The binder covers a largely helical surface of the phosphate ABC transporter substrate-binding protein from Alteromonadaceae. A hydrophobic patch on this surface is flanked by a polar stretch at the start of a helix and by several lysines and arginines.

Target sequence: MLQLTLLKTMILMGGLSFTTLAISSELVLVVHKDNPTSMLSRSQVIDLYMGKYVAFPDGSKAVPVDIENDLVIRTKFYDSLVGMSLARVNAYWSKVKFSGRARPPTQQKDEKAILAFVKQTENAIAYIHESSVTDDVKVVYRFYE

Starting sequence of the 63-residue minibinder: DDRAARIAAVERIYVALYKAIFRAQVDVLERSPGSPDGDALFDRLYDMDDELHRAKEAWYRSQ

Structure prediction before any mutation:
Amino acid sequence: MLQLTLLKTMILMGGLSFTTLAISSELVLVVHKDNPTSMLSRSQVIDLYMGKYVAFPDGSKAVPVDIENDLVIRTKFYDSLVGMSLARVNAYWSKVKFSGRARPPTQQKDEKAILAFVKQTENAIAYIHESSVTDDVKVVYRFYE
Amino acid sequence: DDRAARIAAVERIYVALYKAIFRAQVDVLERSPGSPDGDALFDRLYDMDDELHRAKEAWYRSQ
Repeated sequence: MLQLTLLKTMILMGGLSFTTLAISSELVLVVHKDNPTSMLSRSQVIDLYMGKYVAFPDGSKAVPVDIENDLVIRTKFYDSLVGMSLARVNAYWSKVKFSGRARPPTQQKDEKAILAFVKQTENAIAYIHESSVTDDVKVVYRFYE
Repeated sequence: DDRAARIAAVERIYVALYKAIFRAQVDVLERSPGSPDGDALFDRLYDMDDELHRAKEAWYRSQ
């Protein structure tokens, strides 16, 4: 009786420790599950998100997506991708957009809106937490490789 | 395999160059806000980045 209660307590505490270690997941880039792109390199993701070449490797036009309402995710993404703060990324785009050279990524409110948009848009690419991946999307890039 | 290692090494170089160009572009905006000379330098850096992209694509096709 007492030994079984201690075992249940150890399993519960062990489970809590495991779940707390998995709170934060890395960001991944996803496309529609039927998009023919299987993987991208970091330089190709930079090309898409910094407006240098906004197309998939097969030459089809891409629609890169930014997150609007989660500054934590957006900050992490641009720091990981190009080592820049959001303020500096916004300054870059203000100048590039004004000159007419390129358009910044399309904004979606949150990960739920991103997943819905990617599901409806075969040429979309977006970043989300790996833990948010569903069967409707396909991972094409992982930052921790 | 040697090909995969070569591609990964060159990829790291292109990423470092892209980041350096983006940093320089924003440094120009911060140091020379609204100046015609600053704007011209920003645009030249943008054109260098486009040339880097083309060179990268040509190199990858040759592998």

All structures and binding outcomes described here are computational predictions, not measurements. At the start, the binder's first helix runs from target R42 and S43 across the hydrophobic patch to target R88 and K95, and its second helix returns past target R101, K52 and D47. Each round applies its changes to the running best, initially this starting design.

In round 1, L29W+Y46F is predicted to be strongly detrimental to binding relative to the running best. Binder W29 rests against target A91 and K95 as the leucine does. Binder F46 stays against target V96 and R101, but loses the tyrosine's hydrogen bond to the target G51 backbone and its contact with target K52. Either the bulkier tryptophan or these losses could be responsible, and both changes are dropped.

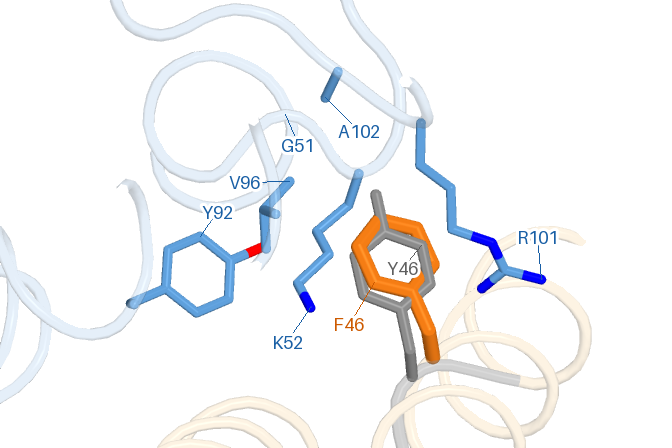
Y46F beside target G51, K52, V96 and R101, with the old side chain in gray, the new one in orange and target residues in blue. Dashes in these pictures mark polar contacts in a single prediction; the text counts only contacts that most of the models share.

In round 2, V15A+F22M, when modelled in the running best, seems highly unfavorable to binding and is discarded. Binder A15 reaches only target R42, giving up S43 and I46, and binder M22 keeps the phenylalanine's contacts except for target I46. Poorer coverage of that isoleucine is a plausible cause, though the two changes cannot be separated.

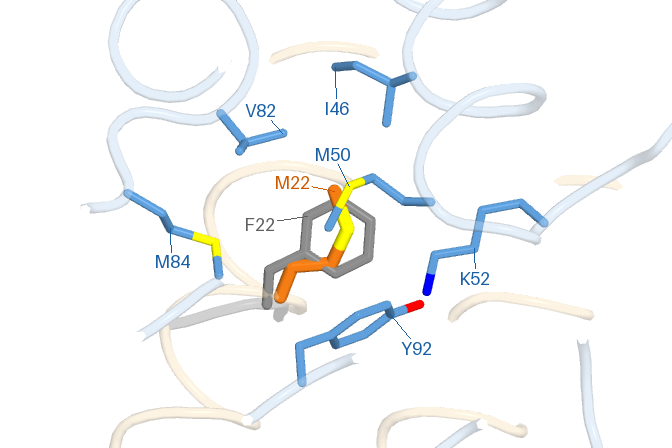
F22M among target I46, M50, V82 and Y92.

Round 3 places E11Q on the binder: predicted binding is down against the running best. The glutamate hydrogen-bonds to the target S43 side chain and the backbone of target R42 and S43, whereas glutamine only grazes target S41 and S43. Backbone amides at the start of a helix often favor a negative charge, which may explain the loss. Glutamate stays.

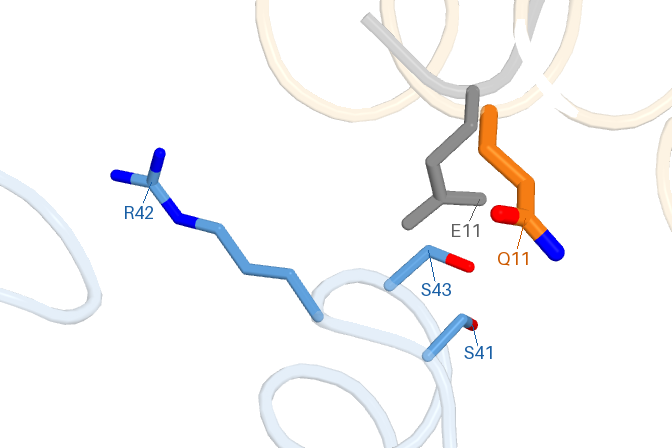
E11Q next to target S41, R42 and S43.

In round 4, E30L is expected to be neutral for binding relative to the running best, and is not adopted. A salt bridge to target R88 gives way to packing against the same arginine. Binder D27 also pairs with that residue, so a second acid may be dispensable.

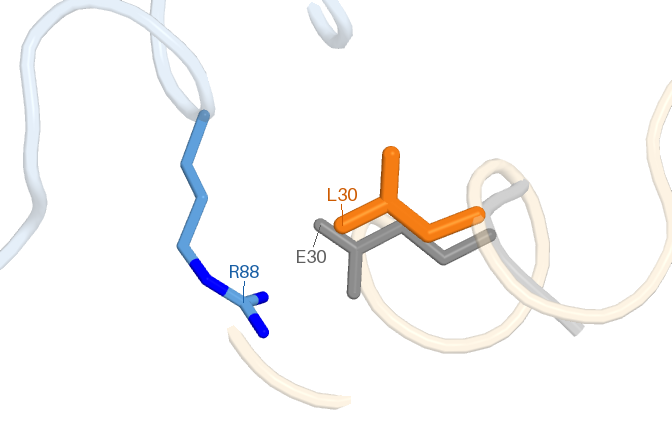
E30L next to target R88.

In round 5, L29D seems unfavorable to predicted binding, and the running best keeps its leucine. The aspartate forms a salt bridge with target K95 but loses the leucine's contact with target A91, and binder D39 stops packing against the lysine. The new ion pair apparently does not repay the lost nonpolar contact.

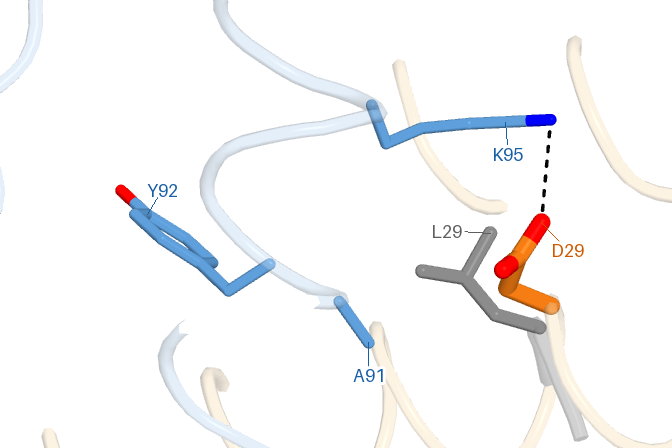
L29D beside target A91, Y92 and K95.

Round 6 places D43F on the binder: predicted binding is up, and this becomes the running best. The aspartate's salt bridge to target R101 is replaced by a ring lying against target K95, S99 and R101. Lysine and arginine have long hydrocarbon stems, and covering them probably offers more here than pairing with a charge. Binder Q25 also comes to rest on target Y92.

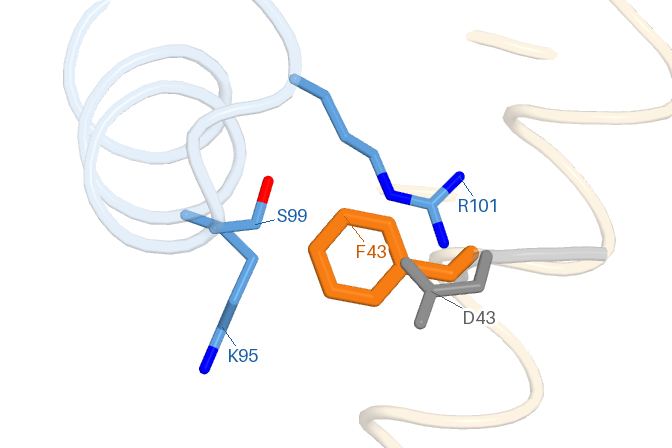
D43F beside target K95, S99 and R101.

In round 7, E11D+L17G is predicted to be beneficial for binding, and both changes enter the running best. Binder D11 makes the same hydrogen bonds as the glutamate it replaces, to target S41 and S43 and the backbone of target R42 and S43. Binder position 17 has no stable target contact before or after. A shorter acid may hold this network with less flexibility, but neither change is tested alone.

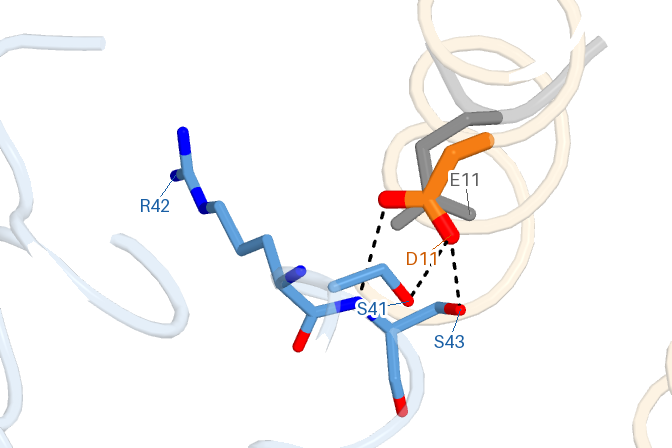
E11D next to target S41, R42 and S43.

In round 8, Y46L, when modelled in the running best, seems inconsequential for binding and is not kept. Leucine retains contact with target R101 but not with target K52 or V96. Binder Y18 and F22 pick up target K52, and binder D47 pairs with target R101, perhaps in compensation. This tolerance casts suspicion on L29W in round 1, although the background differs.

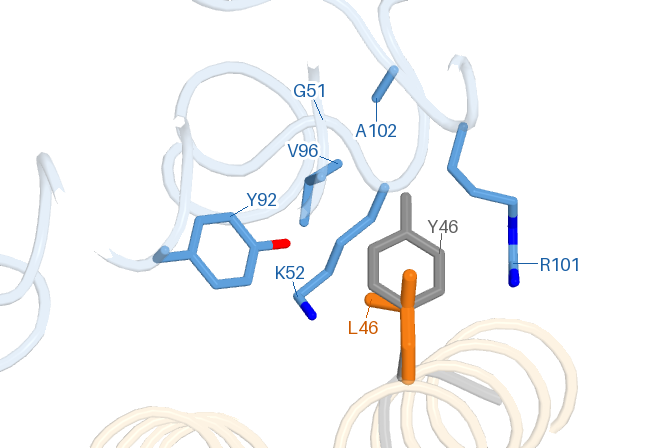
Y46L among target K52, V96 and R101.

Round 9 places D27E+F42G on the binder: predicted binding is sharply down against the running best, and the pair is rejected. Beforehand, binder D27 pairs with target R88, and binder F42 sits against target Y92, K95 and V96. The altered binder cannot be placed reliably, so its contacts are unknown. Glycine removes the ring and tends to destabilize helices, making it a plausible but unproven cause.

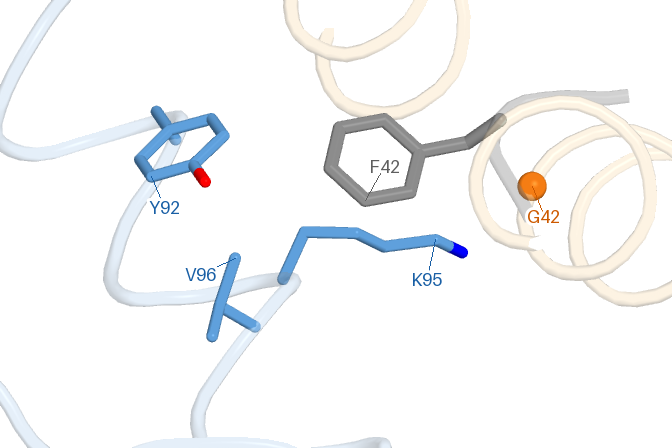
F42G with target Y92, K95 and V96.

In round 10, F42V is expected to be strongly detrimental to binding relative to the running best. Valine merely brushes target K95 and no longer reaches target Y92 or V96. This single change suggests that the site needs a large side chain as well as a hydrophobic one. Phenylalanine stays.

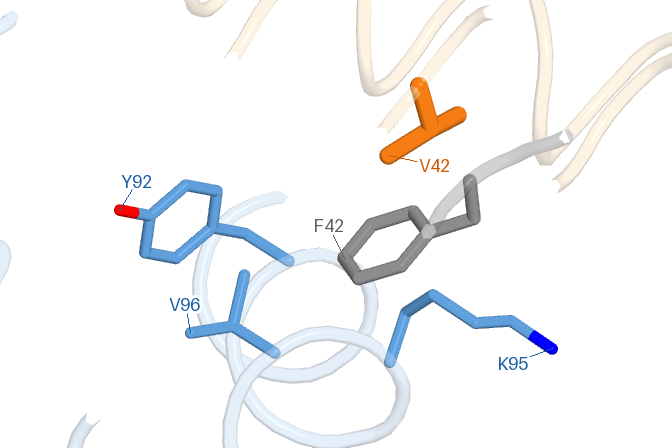
F42V beside target Y92, K95 and V96.

In round 11, Q25M seems to make little difference to predicted binding, leaving the running best unchanged. Both side chains lean on target Y92, so the contact probably does not depend on the glutamine's amide.

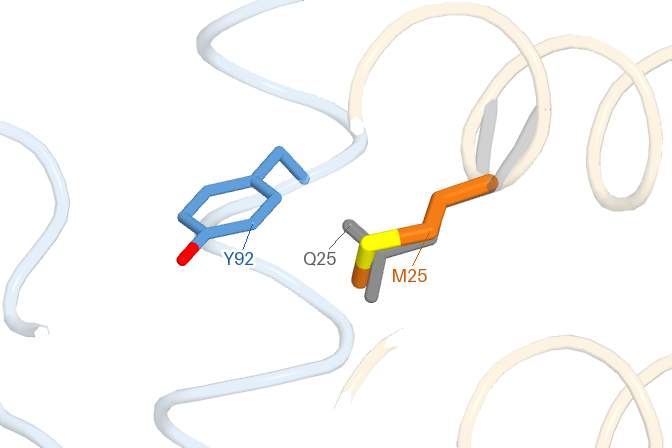
Q25M next to target Y92.

Round 12 places V15I on the binder: predicted binding is far below that of the running best, and valine stays. Both residues touch target R42, S43 and I46. With isoleucine, however, binder D11 loses its hydrogen bond to the target R42 backbone, and binder Y18 leaves target S43. One extra carbon may be enough to disturb a closely fitted region.

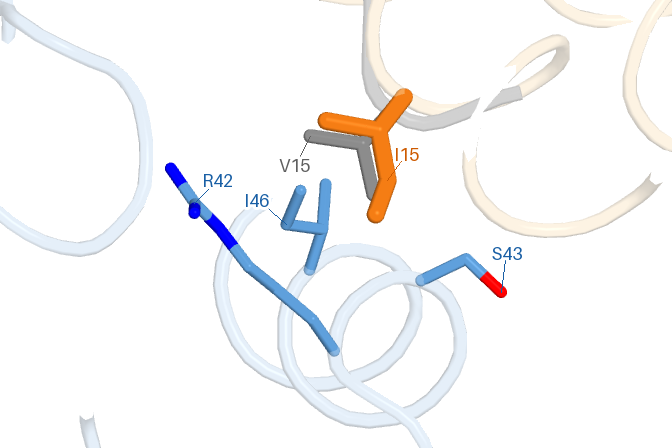
V15I beside target R42, S43 and I46.

In round 13, D49S is predicted to be beneficial for binding and joins the running best. The aspartate, which has lacked its salt bridge since round 7, only packs against target K52. Serine keeps that contact and adds a hydrogen bond, while binder Y18 also meets the lysine. A small hydroxyl side chain appears to fit this spot better than the acid.

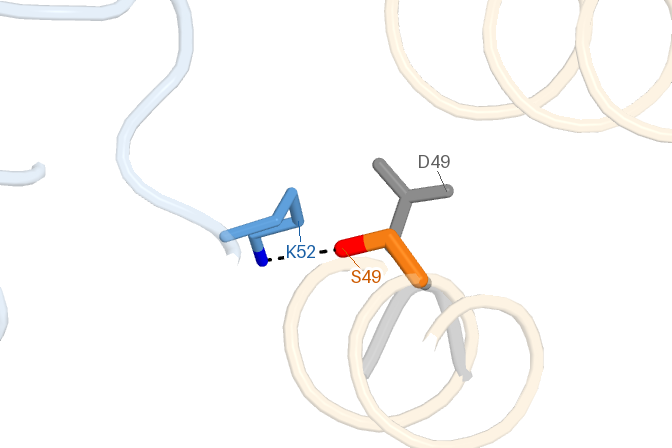
D49S next to target K52.

In round 14, V26P, when modelled in the running best, seems highly unfavorable to binding and is discarded. The valine's contacts with target R88 and Y92 disappear, as do the distant hydrogen bonds from binder D11 to target R42 and from binder Y18 to target D47. Proline cannot donate a backbone hydrogen bond and probably distorts the first helix.

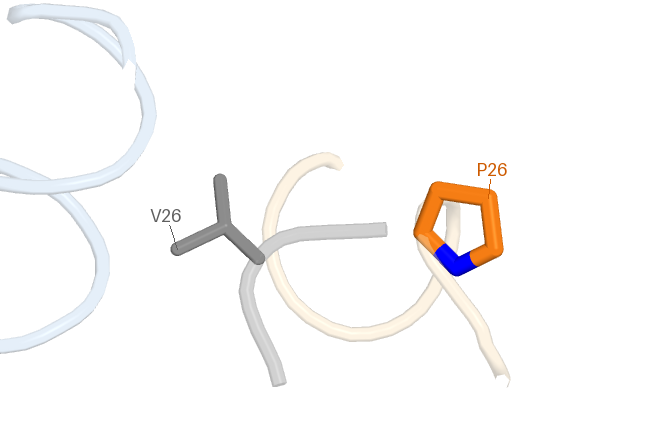
V26P with the old binder overlaid on the new pose and no target residue near enough to draw.

Round 15 places Y60M on the binder: predicted binding is flat against the running best, so tyrosine stays. Its hydrogen bond to target S41 is lost and methionine finds no lasting partner, suggesting that this bond near the binder's end contributes little.

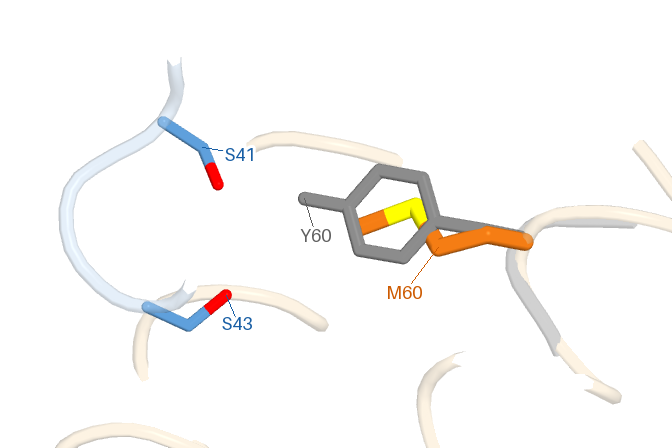
Y60M near target S41 and S43.

In round 16, V26A+Y46E is expected to be neutral for binding relative to the running best, and is not adopted. Binder A26 keeps target R88 but loses target Y92. Binder E46 trades packing against target K52, V96 and R101 for a salt bridge to that lysine, plus a hydrogen bond and packing with target Y92. The changes may each be harmless or may offset one another.

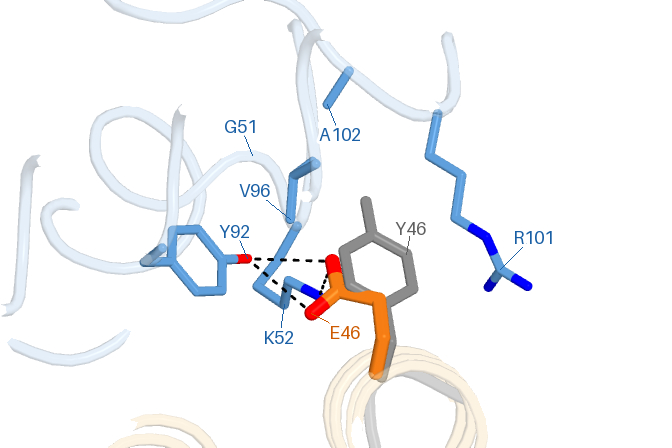
Y46E among target K52, Y92, V96 and R101.

In round 17, L29M seems inconsequential for predicted binding, and the running best stands. Methionine covers target A91 and K95 just as leucine does, consistent with a preference for a medium-sized nonpolar side chain.

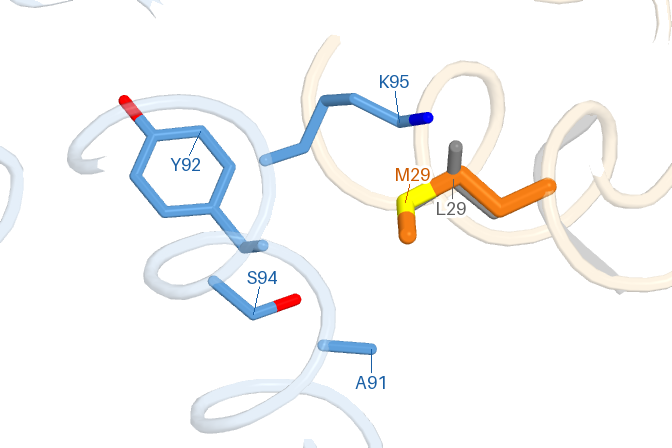
L29M beside target A91, Y92 and K95.

Round 18 places E57N on the binder: predicted binding is level with the running best, and the change is not kept. The glutamate lies near the like-charged target D47, whereas asparagine makes no consistent contact. Any repulsion it relieves is presumably weak.

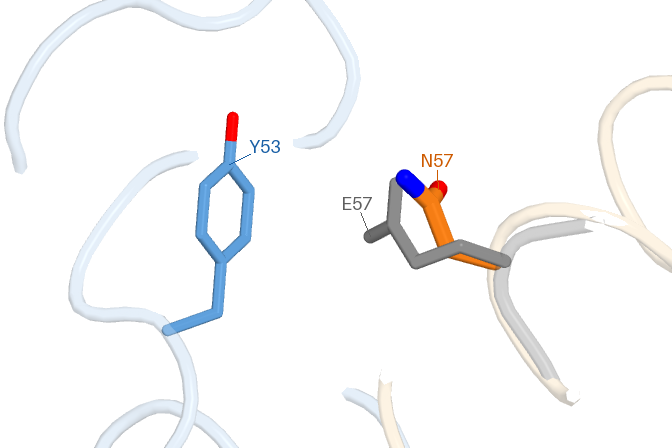
E57N near target Y53.

In round 19, Y18N+F22M is predicted to be strongly detrimental to binding relative to the running best, and is rejected. Binder Y18 hydrogen-bonds to target D47 and lies against target I46 and K52, all of which asparagine scarcely reaches. Binder M22 keeps target M50 and V82 but loses target I46 and Y92. As in round 2, uncovering the isoleucine may matter, but F22M is never tested alone.

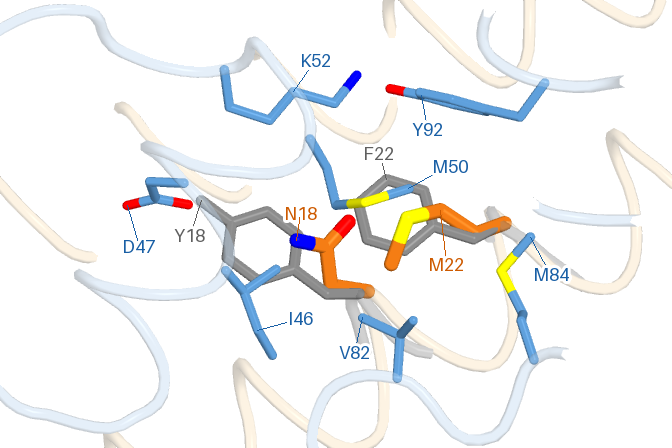
Y18N+F22M among target I46, D47, M50, K52, V82 and Y92.

The best design overall carries E11D+L17G+D43F+D49S. It is predicted to bind far better than the starting design, and its interface is modelled with confidence.

Final sequence: DDRAARIAAVDRIYVAGYKAIFRAQVDVLERSPGSPDGDALFFRLYDMSDELHRAKEAWYRSQ

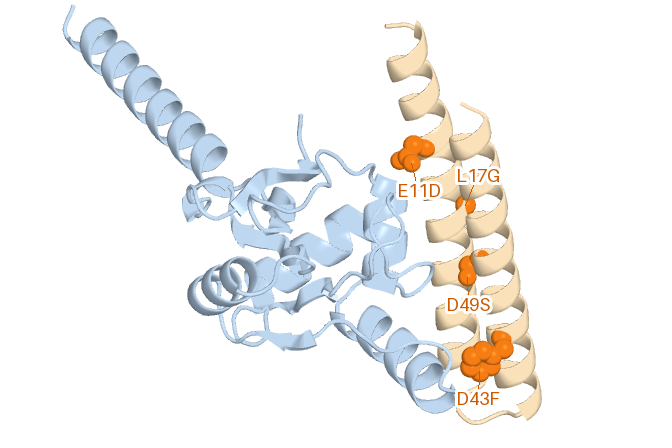
The whole final complex, with the target in pale blue, the binder in pale orange and side chains that differ from the start as orange spheres.

Against this target, the predictions favor an acid at binder position 11 to meet the helix start at target S41 to S43, with valine at binder position 15, where even isoleucine is costly. They favor phenylalanine at binder positions 42 and 43, covering target Y92, V96 and the stems of K95 and R101, and serine at binder position 49 to hydrogen-bond with target K52. Aromatic residues at binder positions 18 and 22 also appear important around target I46, though that evidence comes from paired changes. Binder position 29 suits leucine or methionine, while binder positions 25, 30, 46, 57 and 60 tolerate the single changes tried. The predictions argue against neutralizing binder position 11, shrinking position 42, putting an acid at position 29 or interrupting the first helix with proline.